A tyrosine on one strand of the target, a bacterial DUF6883 domain-containing protein, offered this site both an aromatic surface and hydrogen-bonding partners. The starting design, a 63-residue minibinder with two helices, laid its second helix across it.

Target sequence: MKLPYGNLVDRQQIIDKLTTYSLNFEHKEGKHKARLFRDQLGIVLENQEILLTALLQAAINKELMYQTTSEYGNKYVIDFNLTTEVGTSIIRSCWIIRIGEVYPRLITVYPID

Starting binder: QSIAEMSFEQKEELLRDTLSNYSELAAMHKKAGGGEARDAFDIMVAISDFAGSIMESMAKDEQ

Folding the sequences together gives this model.
């Protein structure tokens, strides 16, 4: 099963999440993901396009690892491989489709391996 | 250094910090309204997911 409405992900919403959280070294929690991306893949805000392109493709093309339901919406997890000049990692991305909406939002993304 | 390459002690430290951030954010979420509450909740979900991945890696170390 693939991410429902994966073709409707908002490119700018992903950029905002990367900028404010997952690649933000000043965010109390996001900094842990930013460090993993820098160390494993050499990905930082300045070259985020590599990750952005991979996320857009994964949202359309990859099978789900799993999903969970809640009163706030459905959470979806997609893992995908990403290779850069620094290395290769398995990337975990977490998405939500909120109750009453028909498009996924990126919640977080980080290398798991 | 990837999560898998961290020592068990390093993973424990990361998990402890991650859970501490969750607790702090939950307190802020309780006070927040509107869009700020929704943004805080999304980060709380992100933290829960990350903690799960750390614990999964710690469980593999015992195999």
């Amino acid at each position: 099963m693939k991410l429902p409405y994966g073709n409707l992900v908002d490119r700018q919403q992903i950029i905002d999440k990367l900028t404010t959280y997952s690649l933000n070294f000043e965010h109390k929690e996001g900094k842990h993901k930013a460090r993993l991306f820098r160390d494993q893949l050499g990905i930082v805000l300045e070259n985020q396009e590599i990750l952005l392109t991979a996320l857009l493709q994964a949202a359309i093309n990859k099978e789900l690892m799993y999903q969970t339901t809640s009163e706030y919406g459905n959470k979806y997890v997609i893992d995908f491989n990403l290779t850069t000049e620094v290395g290769t990692s398995i990337i975990r991305s977490c998405w939500i489709i909120r109750i009453g909406e028909v498009y996924p939002r990126l919640i977080t993304v980080y290398p798991i391996d | 250094q990837s999560i898998a390459e961290m020592s068990f002690e390093q993973k424990e430290e990361l998990l402890r910090d991650t859970l501490s951030n969750y607790s702090e954010l939950a307190a802020m979420h309780k006070k927040a309204g509107g869009g700020e509450a929704r943004d805080a909740f999304d980060i709380m979900v992100a933290i829960s997911d990350f903690a799960g991945s750390i614990m999964e890696s710690m469980a593999k170390d015992e195999q």

All structures and binding effects here were computed rather than measured. Each variant was made from, and compared with, the best design up to that point, called the parent sequence.

With I3Y and R38F in place, the binder was predicted to bind far more loosely. Its I3 had rested on target L36, and R38 on target R98. Although the like-charge pairing was gone, the variant could not be placed reliably, so neither substitution could be singled out.

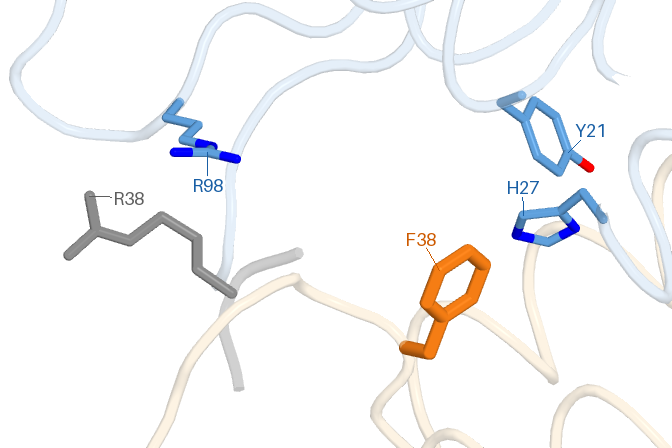
R38F overlaid on the parent pose near target Y21, H27 and R98, with the old side chain gray, the new one orange and target residues blue. Here and below, any dashes link polar atoms that lie close in one sampled model; only those that persist from model to model count as bonds in the text.

A4S rendered the binder neither more nor less potent in the prediction. Both side chains only grazed target D113 from the N-terminal loop. A backbone hydrogen bond between binder D49 and target Y110 disappeared at no evident cost, and the parent sequence stayed.

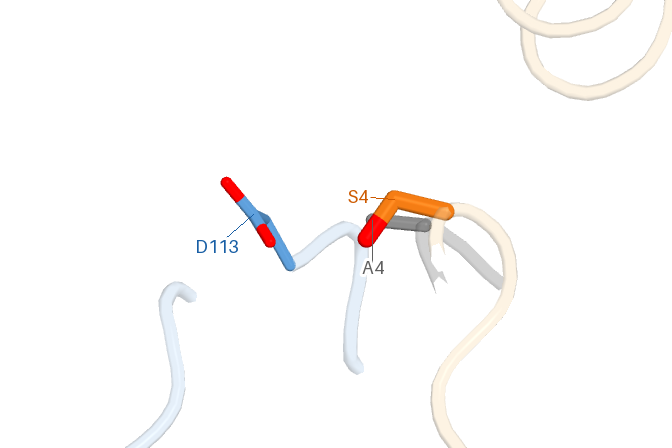
A4S beside target D113.

Introducing T18K and R38L sharply lowered predicted binding. T18, on helix 1, had lain at the fringe of target E29 and H32, while R38, on helix 2, met target R98. No dependable complex emerged to explain the drop.

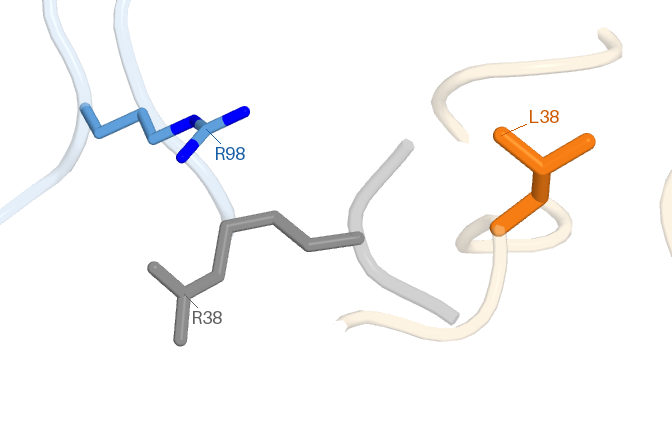
R38L overlaid on the parent pose near target R98.

D49Y was a predicted gain for binding and was carried forward. On helix 2, the aspartate had formed a salt bridge with target K75 and hydrogen bonds with Y110. The tyrosine kept the backbone bond to Y110 and lay against target Y66, K75, V77 and C94, suggesting that broader packing outweighed the lost charge pair.

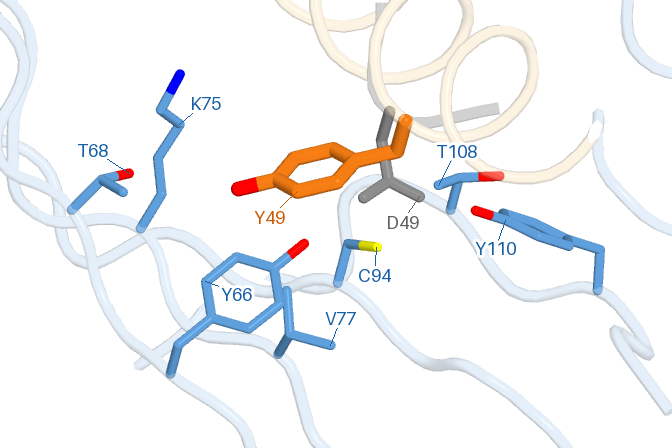
D49Y among target Y66, K75, V77, C94 and Y110.

Once L14F and S53A were made, the modelled binder held the target far more loosely. L14 had leaned on target H32, and S53 had hydrogen-bonded to target Y110. Crowding by the ring or loss of the hydroxyl could have been responsible, but there was no trustworthy structure to tell.

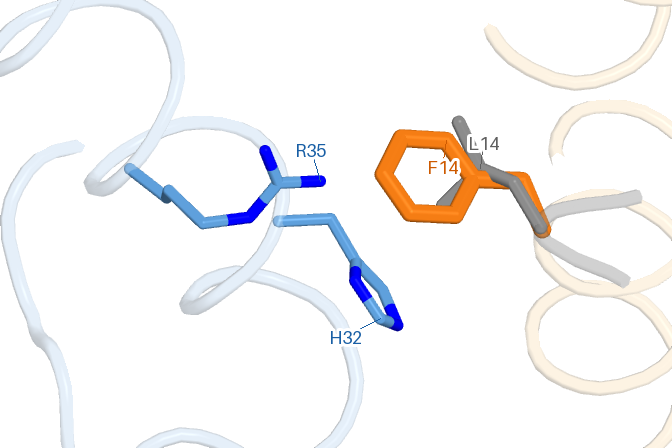
L14F near target H32 and R35.

D42W with I47K left the binder much less potent by prediction, without a well-defined binding mode. Tryptophan could not replace the salt bridge from D42 to target R98, and lysine put a charge where I47 had touched target E29. Their separate effects remained unknown.

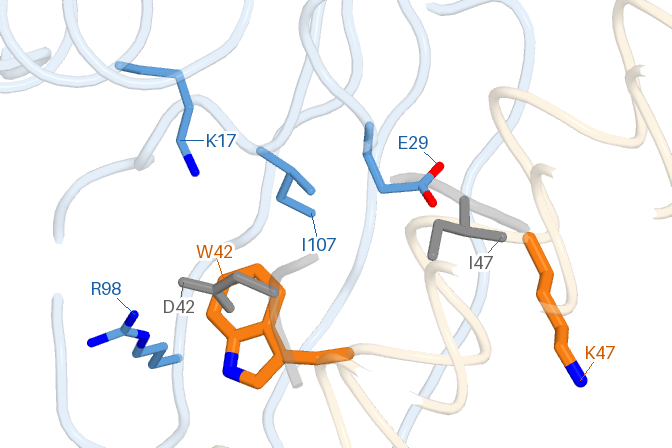
D42W and I47K overlaid on the parent pose near target K17, E29, R98 and I107.

Introducing D42E and S53T raised predicted binding, and both joined the parent sequence. E42 retained the salt bridge to target R98 and also reached I96. T53 retained the hydrogen bond to target Y110 and added contact with I112. Each plausibly helped by adding a carbon while preserving the polar group, though neither was tested alone.

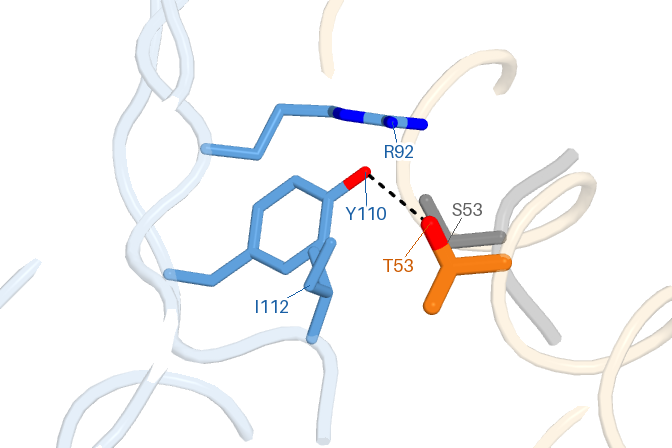
S53T beside target R92, Y110 and I112.

A46V with F50L was a large predicted loss. A46 had sat against target Y21 and T108, and the F50 ring among target H32, K33, L36 and Y110. Valine may have been too bulky, or leucine too small, but the variant's placement was too uncertain to say.

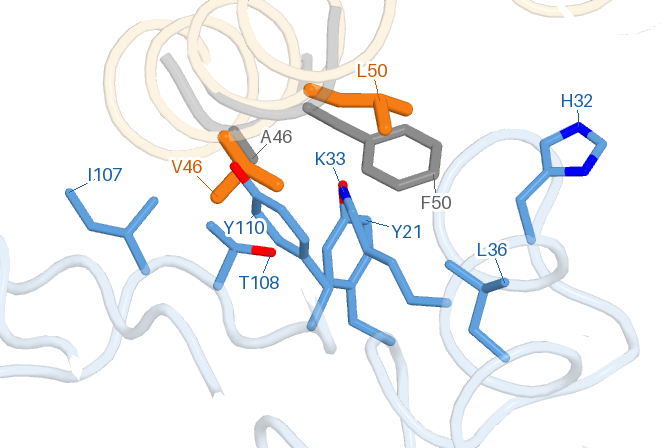
A46V and F50L overlaid on the parent pose among target Y21, H32, K33, L36, T108 and Y110.

With I47Q, the binder was expected to bind about as before. Glutamine stayed against target E29 and added a hydrogen bond to it, while binder A46 lost touch with target Y21. The changes may have offset one another, and isoleucine was retained.

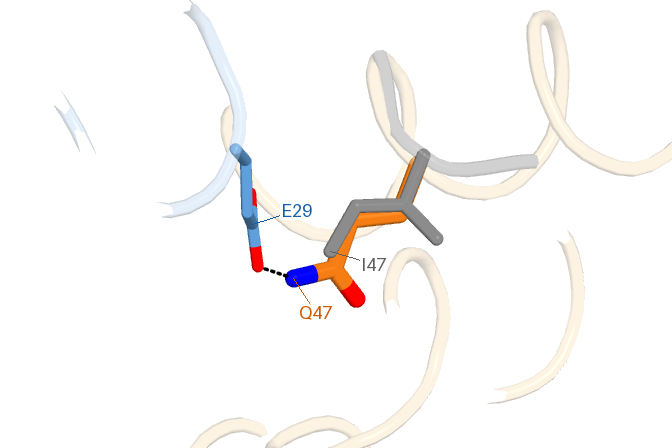
I47Q beside target E29.

D17P and F41W rendered the modelled binder less potent. D17 had hydrogen-bonded to target H32, and F41 had covered target S70, Y72 and K75. The binder adopted a different pose in which neither new residue held a contact. Proline may have disturbed helix 1, or the larger ring may not have fitted.

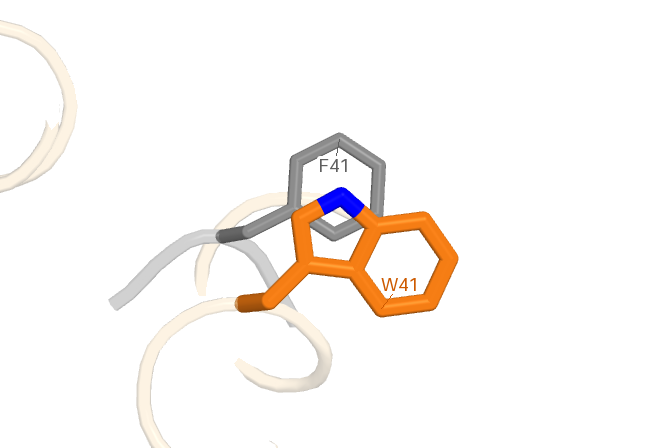
F41W with the old binder overlaid on the new pose and no target residue close enough to draw.

Introducing I43R and Y49S raised computed binding, giving a new parent sequence. I43 had only brushed target E29, whereas arginine formed a salt bridge with it. S49 gave up the ring's contacts with target Y66, V77 and C94, but kept the backbone bond to Y110 and added a further hydrogen bond there. The pair did not show whether serine itself was better than tyrosine.

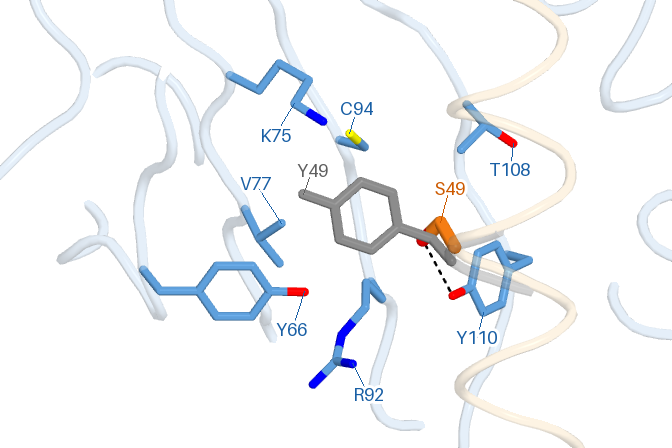
Y49S among target Y66, V77, C94 and Y110.

R38E with I47Q was binding-neutral in the prediction and was not kept. E38 turned the like-charge pairing with target R98 into a salt bridge, and Q47 hydrogen-bonded to target Y21 while still touching E29. Hydrogen bonds lost elsewhere, from binder N21 to target E29 and binder A46 to target K33, may have cancelled the benefit.

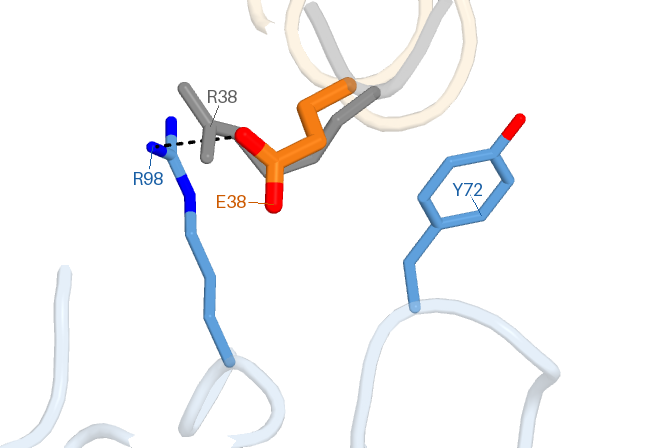
R38E beside target Y72 and R98.

Once H29N and E42Q were made, predicted binding became far looser. Binder H29 had rested on target Y72 and hydrogen-bonded to it, but asparagine made no lasting contact. Q42 still touched target I96, yet offered R98 only a neutral hydrogen bond in place of a salt bridge. Either loss could have mattered.

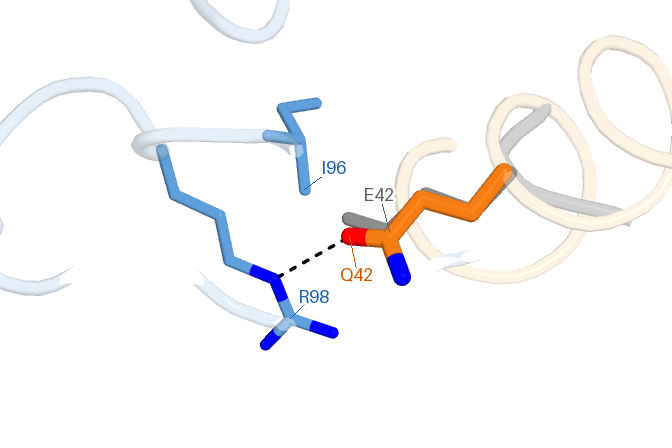
E42Q beside target I96 and R98.

S49Q alone rendered the binder far less potent in the model. The hydrogen bonds to target Y110 vanished, the pose shifted, and binder V45 and A46 came away from target I107 and Y21, respectively. Since tyrosine had been accommodated here earlier, glutamine's shape or polarity seemed a likelier cause than size alone.

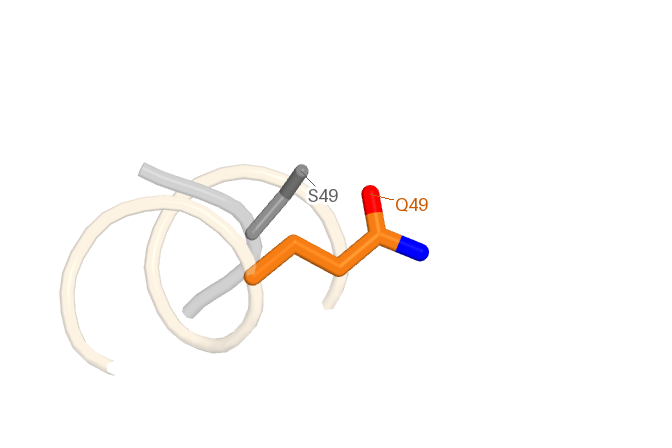
S49Q with the old binder overlaid on the new pose and no target residue close enough to draw.

Introducing Q1M and M28R left predicted binding intact, and the parent sequence stood. Binder residue 1, previously only skimming the target, made a backbone hydrogen bond to target D39, which apparently added little. Binder residue 28 had no stable contact in either form.

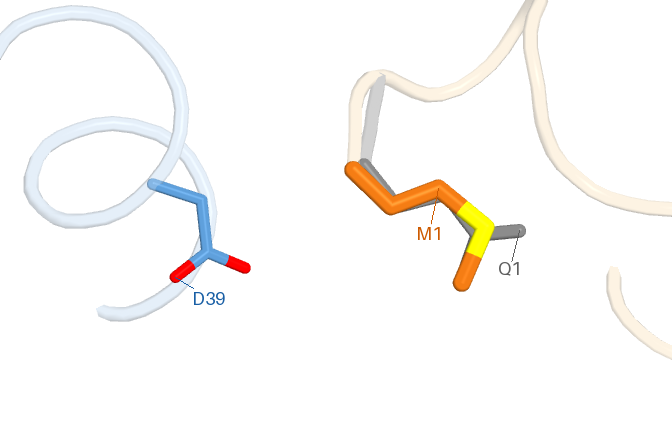
Q1M beside target D39.

Q1N with S20D was computed to be binding-neutral and was also set aside. N1 made the same kind of backbone bond to target D39, while D20 lost the serine's glancing contact with target K28. Both positions appeared peripheral.

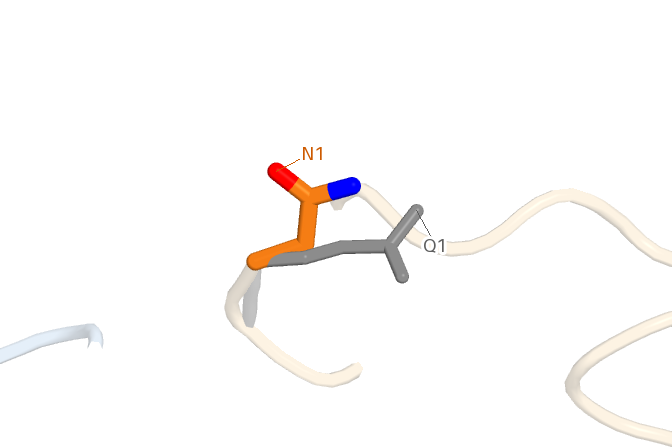
Q1N with no target residue close enough to draw.

With N21K and F41M, the binder was predicted to bind far more loosely. Binder N21 had touched target K28 and hydrogen-bonded to E29, while F41 lay on target S70, Y72 and K75. The pose changed and both positions disengaged. Lysine may have been repelled by target K28, or methionine may have been a poor substitute for the flat ring.

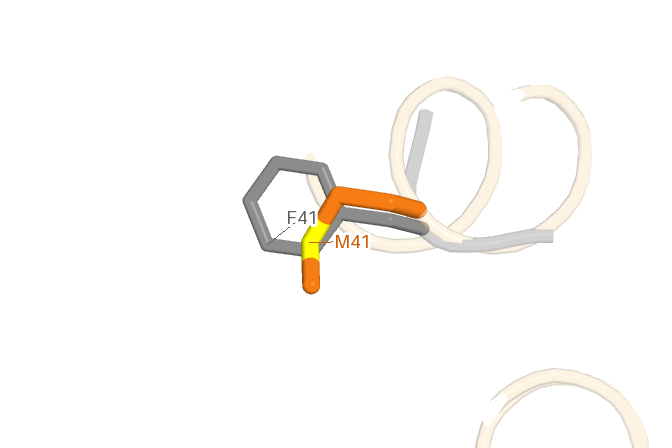
F41M with the old binder overlaid on the new pose and no target residue close enough to draw.

I47E and E62L rendered the binder more potent by prediction, and both were carried forward. Where isoleucine had simply touched target E29, glutamate added a hydrogen bond to target Y21 and a salt bridge to K33, despite the like charge of E29 nearby. Binder residue 62 had no persistent contact before or after, so E47 was the likelier contributor, though it was not isolated.

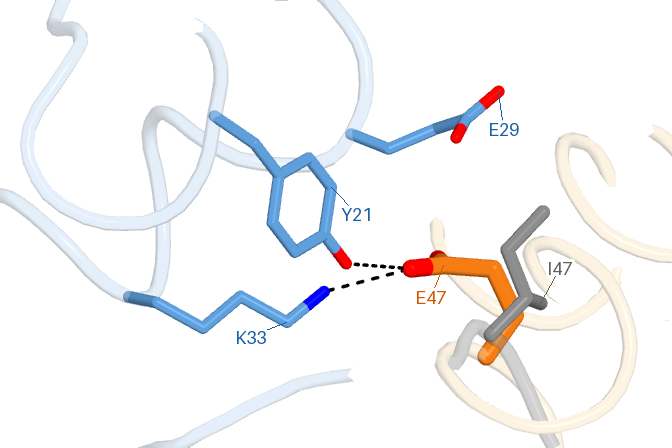
I47E among target Y21, E29 and K33.

Introducing A46T and E47R lowered predicted binding. T46 kept contact with target T108 and added Y21. R47 paired with target E29 but gave up the bonds to Y21 and K33, and binder R43 lost its own salt bridge to E29. The arginines may have competed for one carboxylate, although a cost from threonine could not be excluded.

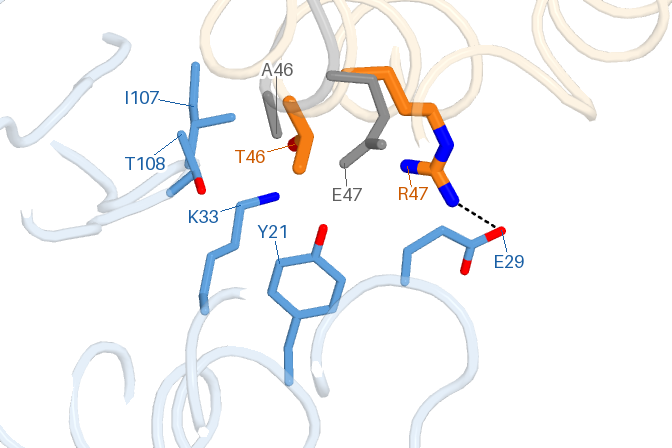
A46T and E47R among target Y21, E29, K33, I107 and T108.

The best design overall carried D42E, I43R, I47E, D49S (by way of tyrosine), S53T and E62L. It was predicted to bind far better than the start, with a confidently modelled interface.

Final binder: QSIAEMSFEQKEELLRDTLSNYSELAAMHKKAGGGEARDAFERMVAESSFAGTIMESMAKDLQ

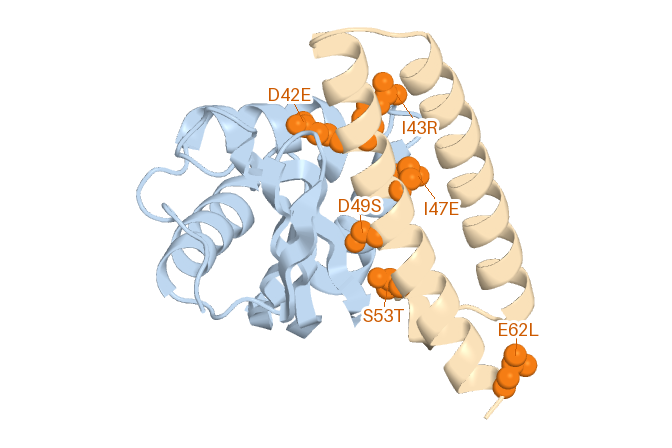
The final complex, with the target pale blue, the binder pale orange and side chains that differ from the start as orange spheres.

For this target, the predictions favored an interface carried by helix 2, with charges matched locally: binder E42 to target R98, binder R43 to target E29, and binder E47 to target K33 and Y21. Around target Y110 they favored hydroxyl-bearing side chains, serine or tyrosine at binder position 49 and threonine at 53. The best design also kept phenylalanines at 41 and 50 and a small alanine at 46. On helix 1, L14 and D17 met target H32, N21 met target E29, and H29 met target Y72.

The clearest thing to avoid in the binder was glutamine at 49. On the weaker evidence of paired substitutions, the predictions also disfavored removing the acid at 42, placing a positive charge at 47, enlarging 46, making 38 hydrophobic, or replacing either phenylalanine or those helix 1 contacts.